# Designing a minibinder for a protein adenylyltransferase

A tyrosine, set beside a phenylalanine on a helix, marked the chosen site on this protein adenylyltransferase. All structures and binding effects described here were computed, not measured.

Target sequence: MSVQIDIPKEKISEFCKKHGINKLMLFGSVLRSDFSEESDVDILVEFDSESIPTYFELSAMQDELSSILGRKVDLRTPNELSHYFRERVMTEAVVQYHAG

Starting 86-residue minibinder: SLEARARLLQAFQRRFPGVPPRAIHKYARFLERNGVESDEEPEDEDGRTVRDFLREQGVSKRTFLRLYKKLAPRMTIYEFDRLVRQ

Folding the sequences together gives this model.
Amino acid sequence: MSVQIDIPKEKISEFCKKHGINKLMLFGSVLRSDFSEESDVDILVEFDSESIPTYFELSAMQDELSSILGRKVDLRTPNELSHYFRERVMTEAVVQYHAG
Amino acid sequence: SLEARARLLQAFQRRFPGVPPRAIHKYARFLERNGVESDEEPEDEDGRTVRDFLREQGVSKRTFLRLYKKLAPRMTIYEFDRLVRQ
């Protein structure tokens, strides 16, 4: 699998630091050759325990990431994934930012 | 108000639909975009389920949106999820 879009690493790093994100990953179709210009970019984030957002803040982050990437972003947290799907997604996801 | 918050919490605690909690937020955003007076319906099944639940509970779109906008900005995604997953 390979990432099908260019990731602006510095902007992503600044975004993650701003919002208390410890880890930002790509998953889903953006990692596959069937990704198209009409596909959403699936992004998975893990927040620092003291930086857990509201749904309003999460939606604003989603819009901000969409602007950074020039594409519609579908922003998720691991807690939103079903137990059966979650392990597979976490194994296949490609890390773009990790604090530390 | 406290009374409005209590009514919304009561509605949520009566098994506010078996949809993901994000669907409730998504429906609130749908109402903001289209206006509470619009006849537009959500395109996805989860949104329609939220609409139907509110109607069954006697909660208008306007009341839901007002209460949601008072409560949800004060809750983390995890706190909100716990509220609605009774």

That tyrosine, target Y55, was surrounded by R22 and H25 from binder helix 2 and by I77, F80 and D81 from helix 5. Each round made substitutions in the incumbent, the best binder so far.

## Round 1: H25N

The H25N variant was predicted to bind far less avidly than the starting design. Binder H25 had rested against target Y55 and F56, hydrogen-bonding to S59 and the Y55 backbone. The variant could not be placed reliably on the target. Asparagine can form hydrogen bonds, but probably lacked the ring's reach and packing surface.

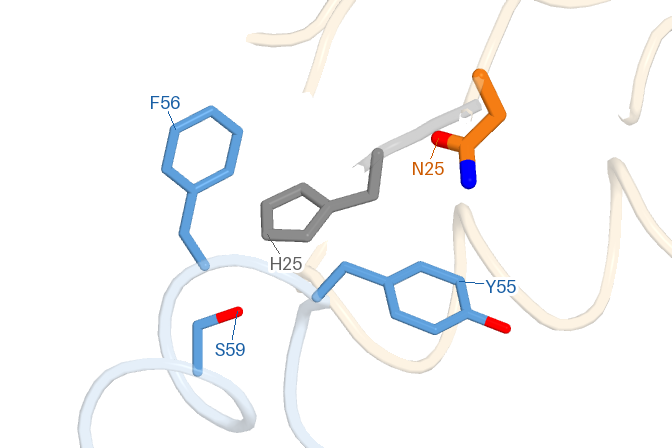
H25N is overlaid on the earlier pose, with the old side chain gray, the new one orange, and target Y55, F56 and S59 blue. The close-ups each come from a single predicted structure, whose polar contacts are dashed; the text follows the consensus of the predictions, so the two can differ.

## Round 2: E37D+P73G

The binder bearing E37D+P73G engaged the target more tightly in the model and became the incumbent. Loop position 37 made no lasting target contact with either residue. In helix 4, P73 had leaned on target F56, whereas G73 only grazed T54 and F56, and binder K69 now packed against F56. Removing a rigid proline may have let the helix settle differently, although neither substitution was tested alone.

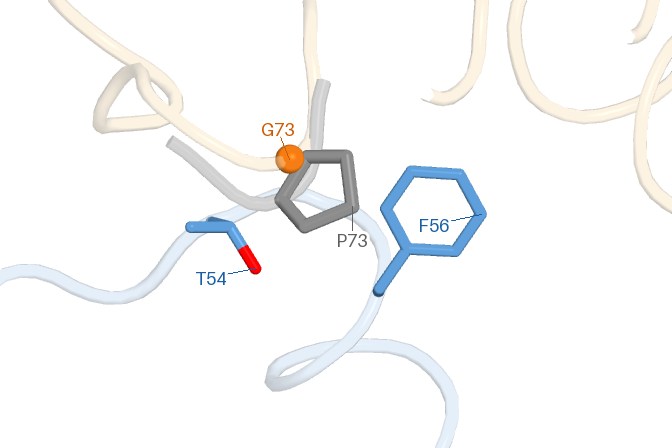
P73G is shown beside target T54 and F56.

## Round 3: F80M

F80M was evaluated next, giving a far looser predicted binder than the incumbent. Binder F80 had packed against target Y55, and with methionine no dependable binding arrangement emerged. A flexible chain, though hydrophobic, was presumably a poor replacement for a flat aromatic ring.

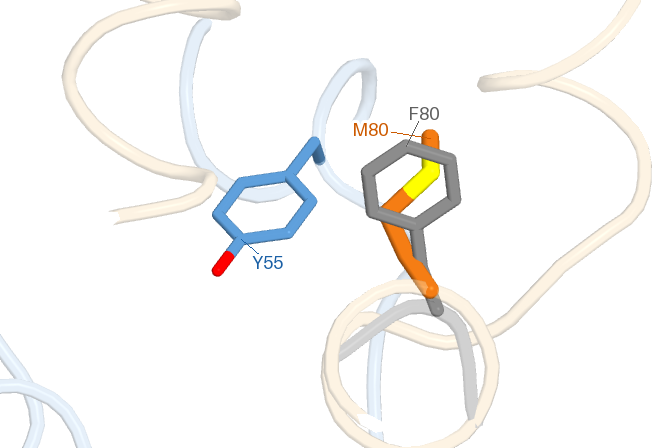
F80M is shown beside target Y55.

## Round 4: A72W+M75N

For A72W+M75N, the computed strength of binding shrank sharply. Binder A72, in helix 4, had brushed target T54 and F56, while loop residue M75 had brushed P53 and T54. The variant's placement was uncertain. Bulky tryptophan might have crowded the interface, but the pair could not reveal which substitution was responsible.

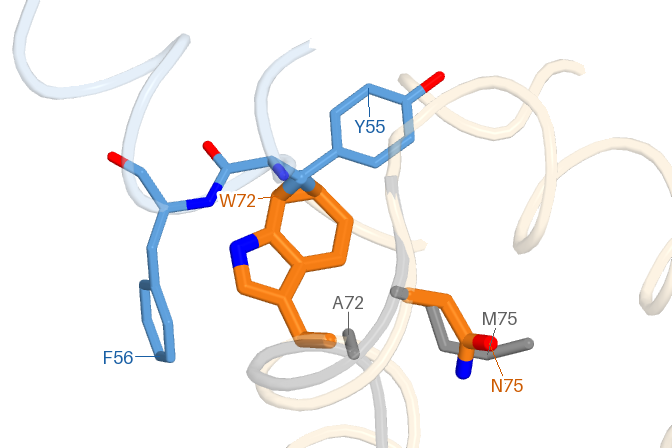
A72W+M75N is shown with target Y55 and F56.

## Round 5: M75N

The M75N variant was expected to bind far less avidly than the incumbent. Again no trustworthy complex emerged, so M75N sufficed for a large loss, and the effect of A72W remained unknown. Since methionine had only skimmed target P53 and T54, its hydrophobic chain may have mattered more for supporting the binder's loop before helix 5.

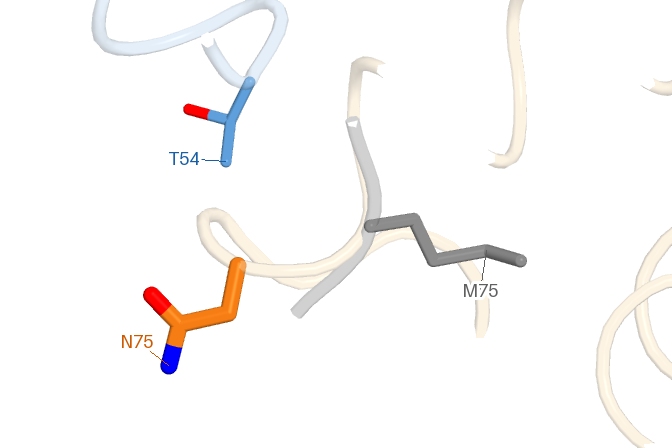
M75N is overlaid on the earlier pose near target T54.

## Round 6: F80I

The binder bearing F80I was modelled as engaging the target far less tightly than the incumbent did. I80 still touched target Y55, and binder I77 gained contact with L58. However, binder R22 lost its salt bridge to target E80 and its hydrogen bond to the L75 backbone, and binder H25 lost contact with F56. Together with F80M, this suggested that the site needed the ring's shape as well as its hydrophobicity.

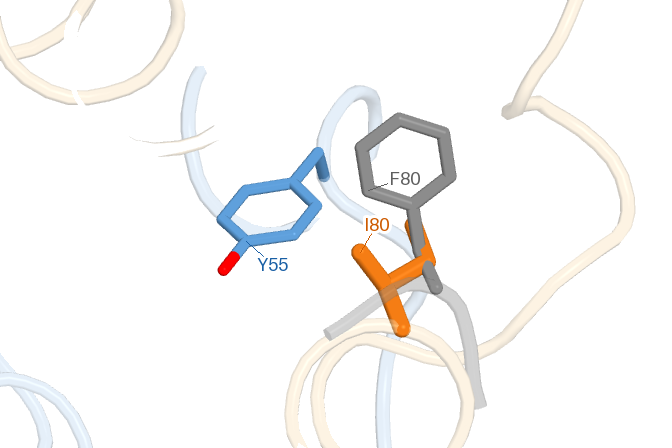
F80I is shown beside target Y55.

## Round 7: G73N+D81W

G73N+D81W was evaluated, and the result was a far looser binder by prediction. Binder D81 had packed against and hydrogen-bonded to target Y55, while G73 had lightly touched T54 and F56. The variant found no convincing position. Trading a small hydrogen-bond acceptor for a large ring plausibly disturbed the fit around Y55, though G73N may have contributed.

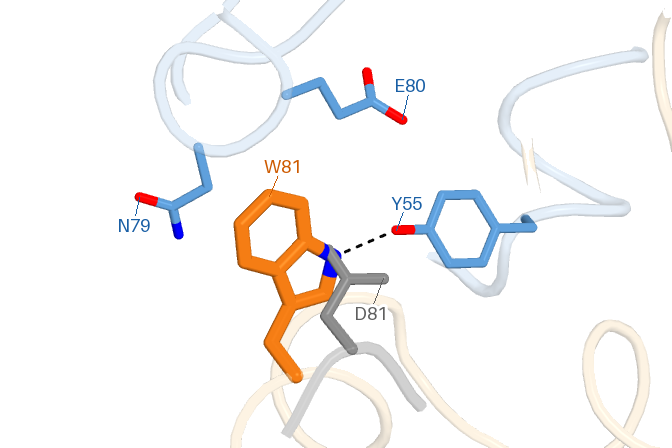
D81W is shown with target Y55, N79 and E80.

## Round 8: V19I+T63D

For V19I+T63D, the predicted strength of binding grew, and both substitutions were carried forward. Neither binder position, 19 in a loop or 63 in helix 4, held a steady target contact before or after. The contacts therefore left the gain unexplained, and neither substitution could be credited separately.

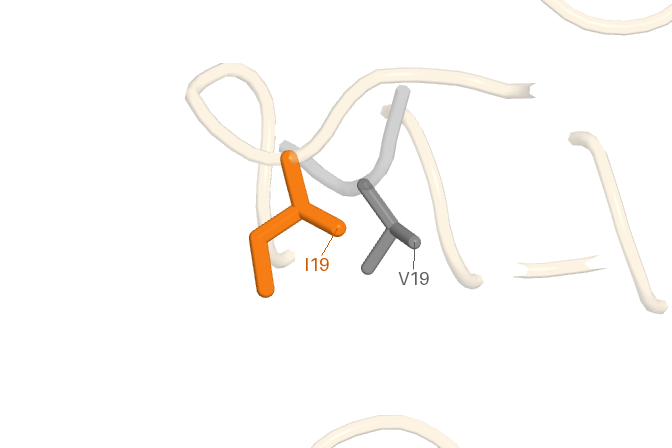
V19I is shown with no target residue close enough to draw.

## Round 9: E41D+T76S

The E41D+T76S variant was predicted to bind less avidly than the incumbent. Binder loop position 41 had no persistent target partner, and loop position 76 lay against target I52 as either threonine or serine. Losing threonine's methyl group may have thinned that packing or loosened the loop, but an effect of E41D could not be excluded.

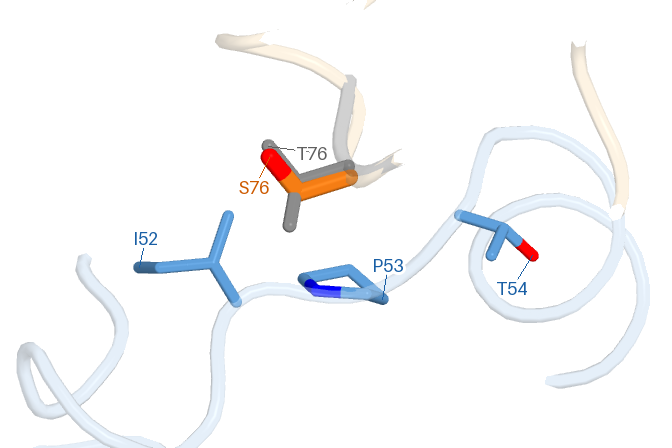
T76S is shown with target I52, P53 and T54.

## Round 10: A6V+Y78N

The binder bearing A6V+Y78N engaged the target far less tightly in the model. Position 6, in helix 1, stayed out of the interface. In helix 5, Y78 had packed against target I52 and N79, which the smaller asparagine scarcely reached.

Binder R22 also lost its bonds to target L75 and E80, and H25 its bond to the Y55 backbone. New contacts from binder R22, R29 and I77 to target R76, S59 and T77, respectively, did not compensate. The missing ring was the likelier cause, although it was not tested alone.

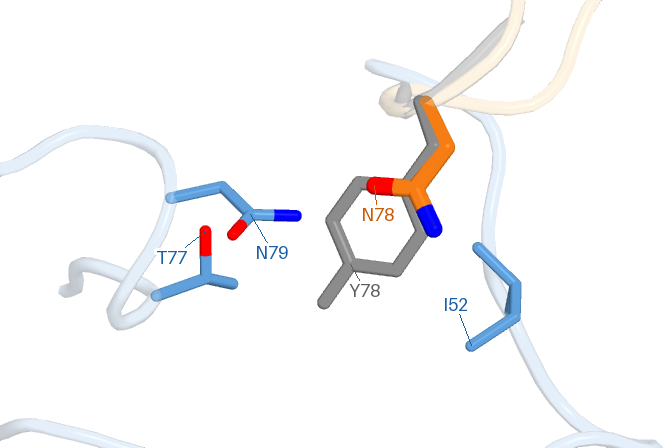
Y78N is shown with target I52, T77 and N79.

## Round 11: R29T+K69E

R29T+K69E was evaluated, yielding a looser predicted binder than the incumbent. In the incumbent, R29 of helix 2 touched target S59 and formed a salt bridge with target D63, and the short, neutral threonine kept neither contact. Binder K69 had lain against target F56, which glutamate only grazed, and H25 lost its hydrogen bond to the Y55 backbone. Either substitution could have accounted for the decline.

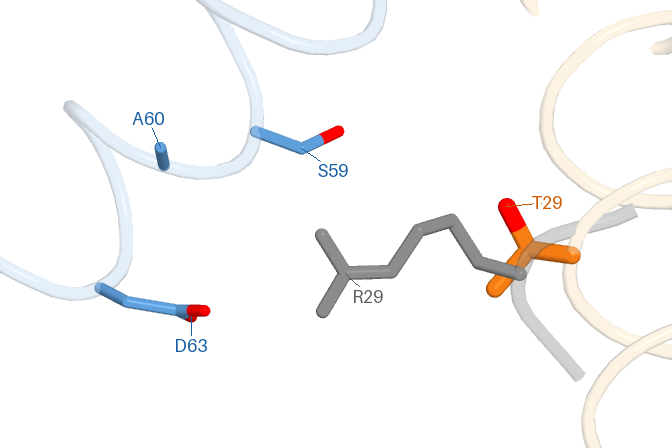
R29T is shown with target S59, A60 and D63.

## Round 12: L67E

For L67E, the computed strength of binding fell steeply. This helix 4 position made no steady target contact in either form, yet the binder shifted on the target. Binder R22 left target L75, R76 and E80, while R29 took over the bonds to L75 and E80, and binder E32 hydrogen-bonded to S59. A charge in place of leucine may have disrupted the binder's own hydrophobic packing.

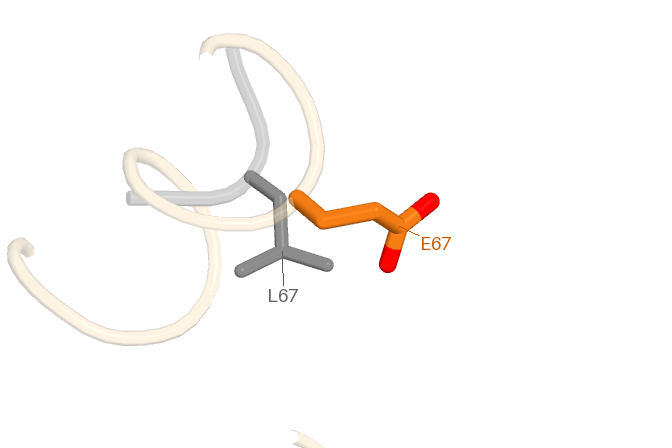
L67E is shown with the old binder overlaid on the new pose and no target residue close enough to draw.

## Round 13: V50I

The V50I variant was expected to bind more avidly than the incumbent, and replaced it. Neither residue at this helix 3 position made lasting contact with the target, so the interface offered no explanation. Isoleucine's extra carbon may have improved packing within the binder.

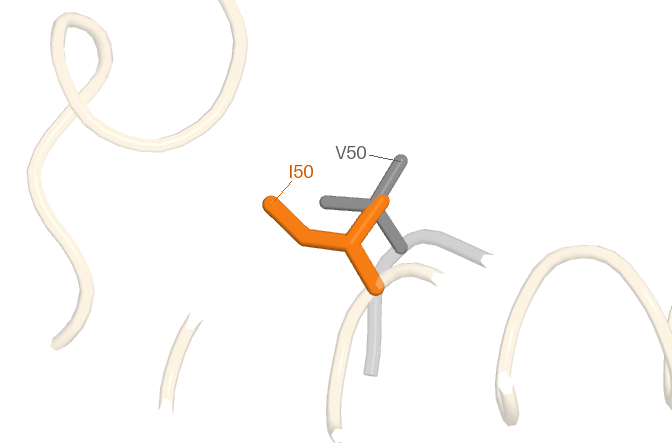
V50I is shown with no target residue in drawing range.

## Round 14: I77F+R85H

The binder bearing I77F+R85H was predicted to engage the target far less tightly than the incumbent did. Binder I77 had nestled against target T54, Y55 and L58 and made a backbone-to-backbone hydrogen bond with P53. R85, farther along helix 5, had no regular target partner. The variant could not be positioned with confidence. Phenylalanine may have been too large to let the backbones meet, though R85H was not ruled out.

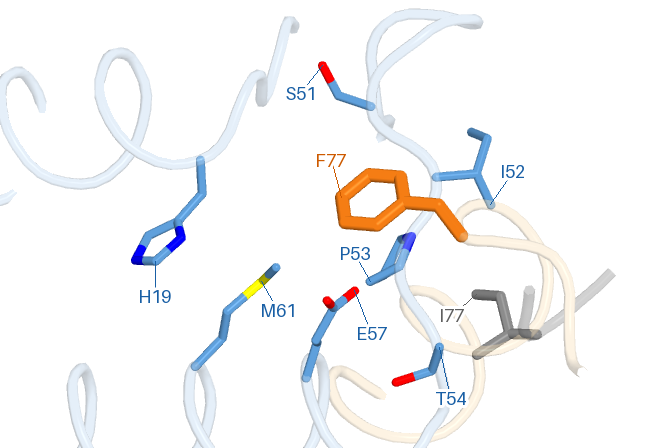
I77F is overlaid on the earlier pose among target residues including I52, P53, T54, E57 and M61.

## Round 15: H25F+E43D

H25F+E43D was evaluated, and the modelled binder was far looser than the incumbent. Binder F25 packed against target Y55, F56 and S59, but could not make histidine's hydrogen bonds. Loop position 43 remained outside the interface. Although E43D was not tested separately, this result and H25N suggested that position 25 needed both a ring and hydrogen-bonding atoms.

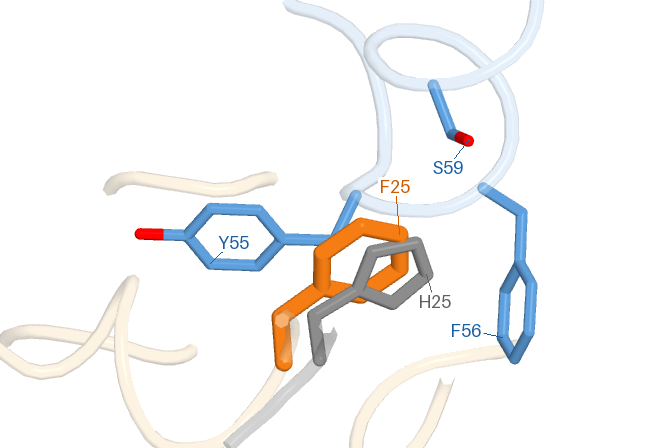
H25F is shown with target Y55, F56 and S59.

## Round 16: Y78E+V84L

For Y78E+V84L, the predicted strength of binding shrank greatly. Binder E78 kept tyrosine's contact with target I52 but not with N79, and binder R22 came away from Y55. Position 84, in helix 5, had no steady target contact either way. As in round 10, losing the broad ring seemed costly, with the same doubt about the accompanying substitution.

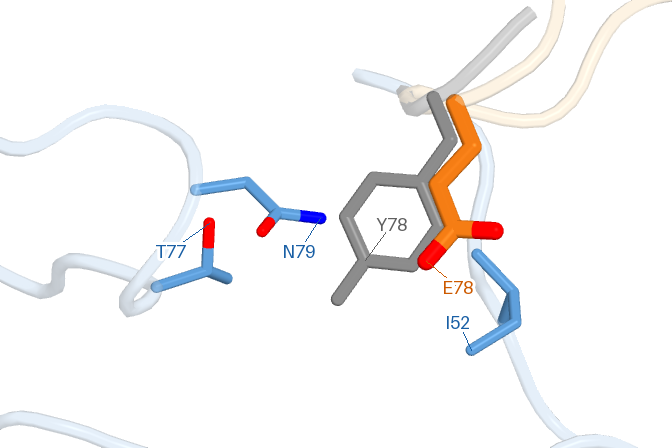
Y78E is shown with target I52, T77 and N79.

## Round 17: Q57R

The Q57R variant was computed to bind far less avidly than the incumbent. The substitution added a positive charge to binder helix 3, but neither glutamine nor arginine consistently touched the target. The contacts did not explain the loss.

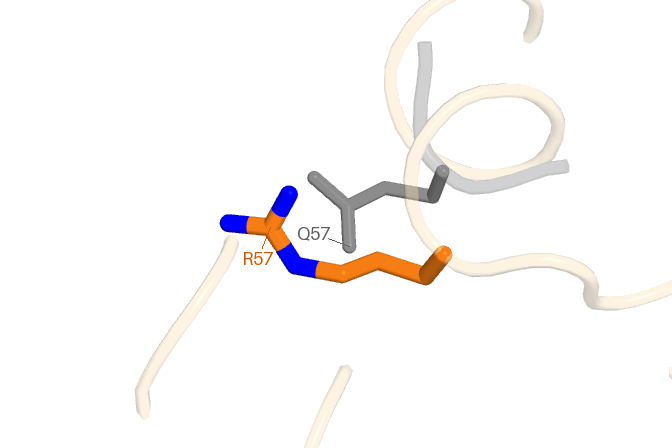
Q57R is shown with no target residue near enough to draw.

## The resulting design

The best design was the incumbent from round 13, carrying V19I+E37D+V50I+T63D+P73G. It was predicted to bind far better than the start, through a confidently modelled interface.

Final sequence: SLEARARLLQAFQRRFPGIPPRAIHKYARFLERNGVDSDEEPEDEDGRTIRDFLREQGVSKRDFLRLYKKLAGRMTIYEFDRLVRQ

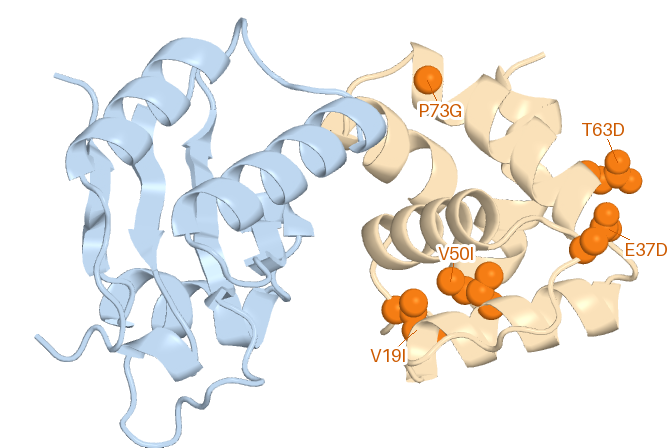
The final complex is shown with the target pale blue, the binder pale orange, and side chains that differ from the start as orange spheres.

## What this target wanted from a binder

The predictions favored surrounding target Y55 with an aromatic ring at binder position 80, a branched aliphatic chain at 77, a small hydrogen-bond acceptor at 81, and a histidine at 25 that both packed and hydrogen-bonded. Binder Y78 and T76 covered target I52, with Y78 also reaching N79. Binder Y68 lay against target F56, and R22 touched Y55 and formed salt bridges with target D74 and E80 despite nearby R76, though neither binder position was varied.

The predictions disfavored replacing H25, F80, M75 or L67 with the residues tried, and arginine at 57. Less certainly, paired substitutions argued against bulky rings at 77 and 81 and against giving up Y78, T76, R29 or K69. The favored designs kept the side chains around Y55 intact and changed the rim of the interface or positions outside it.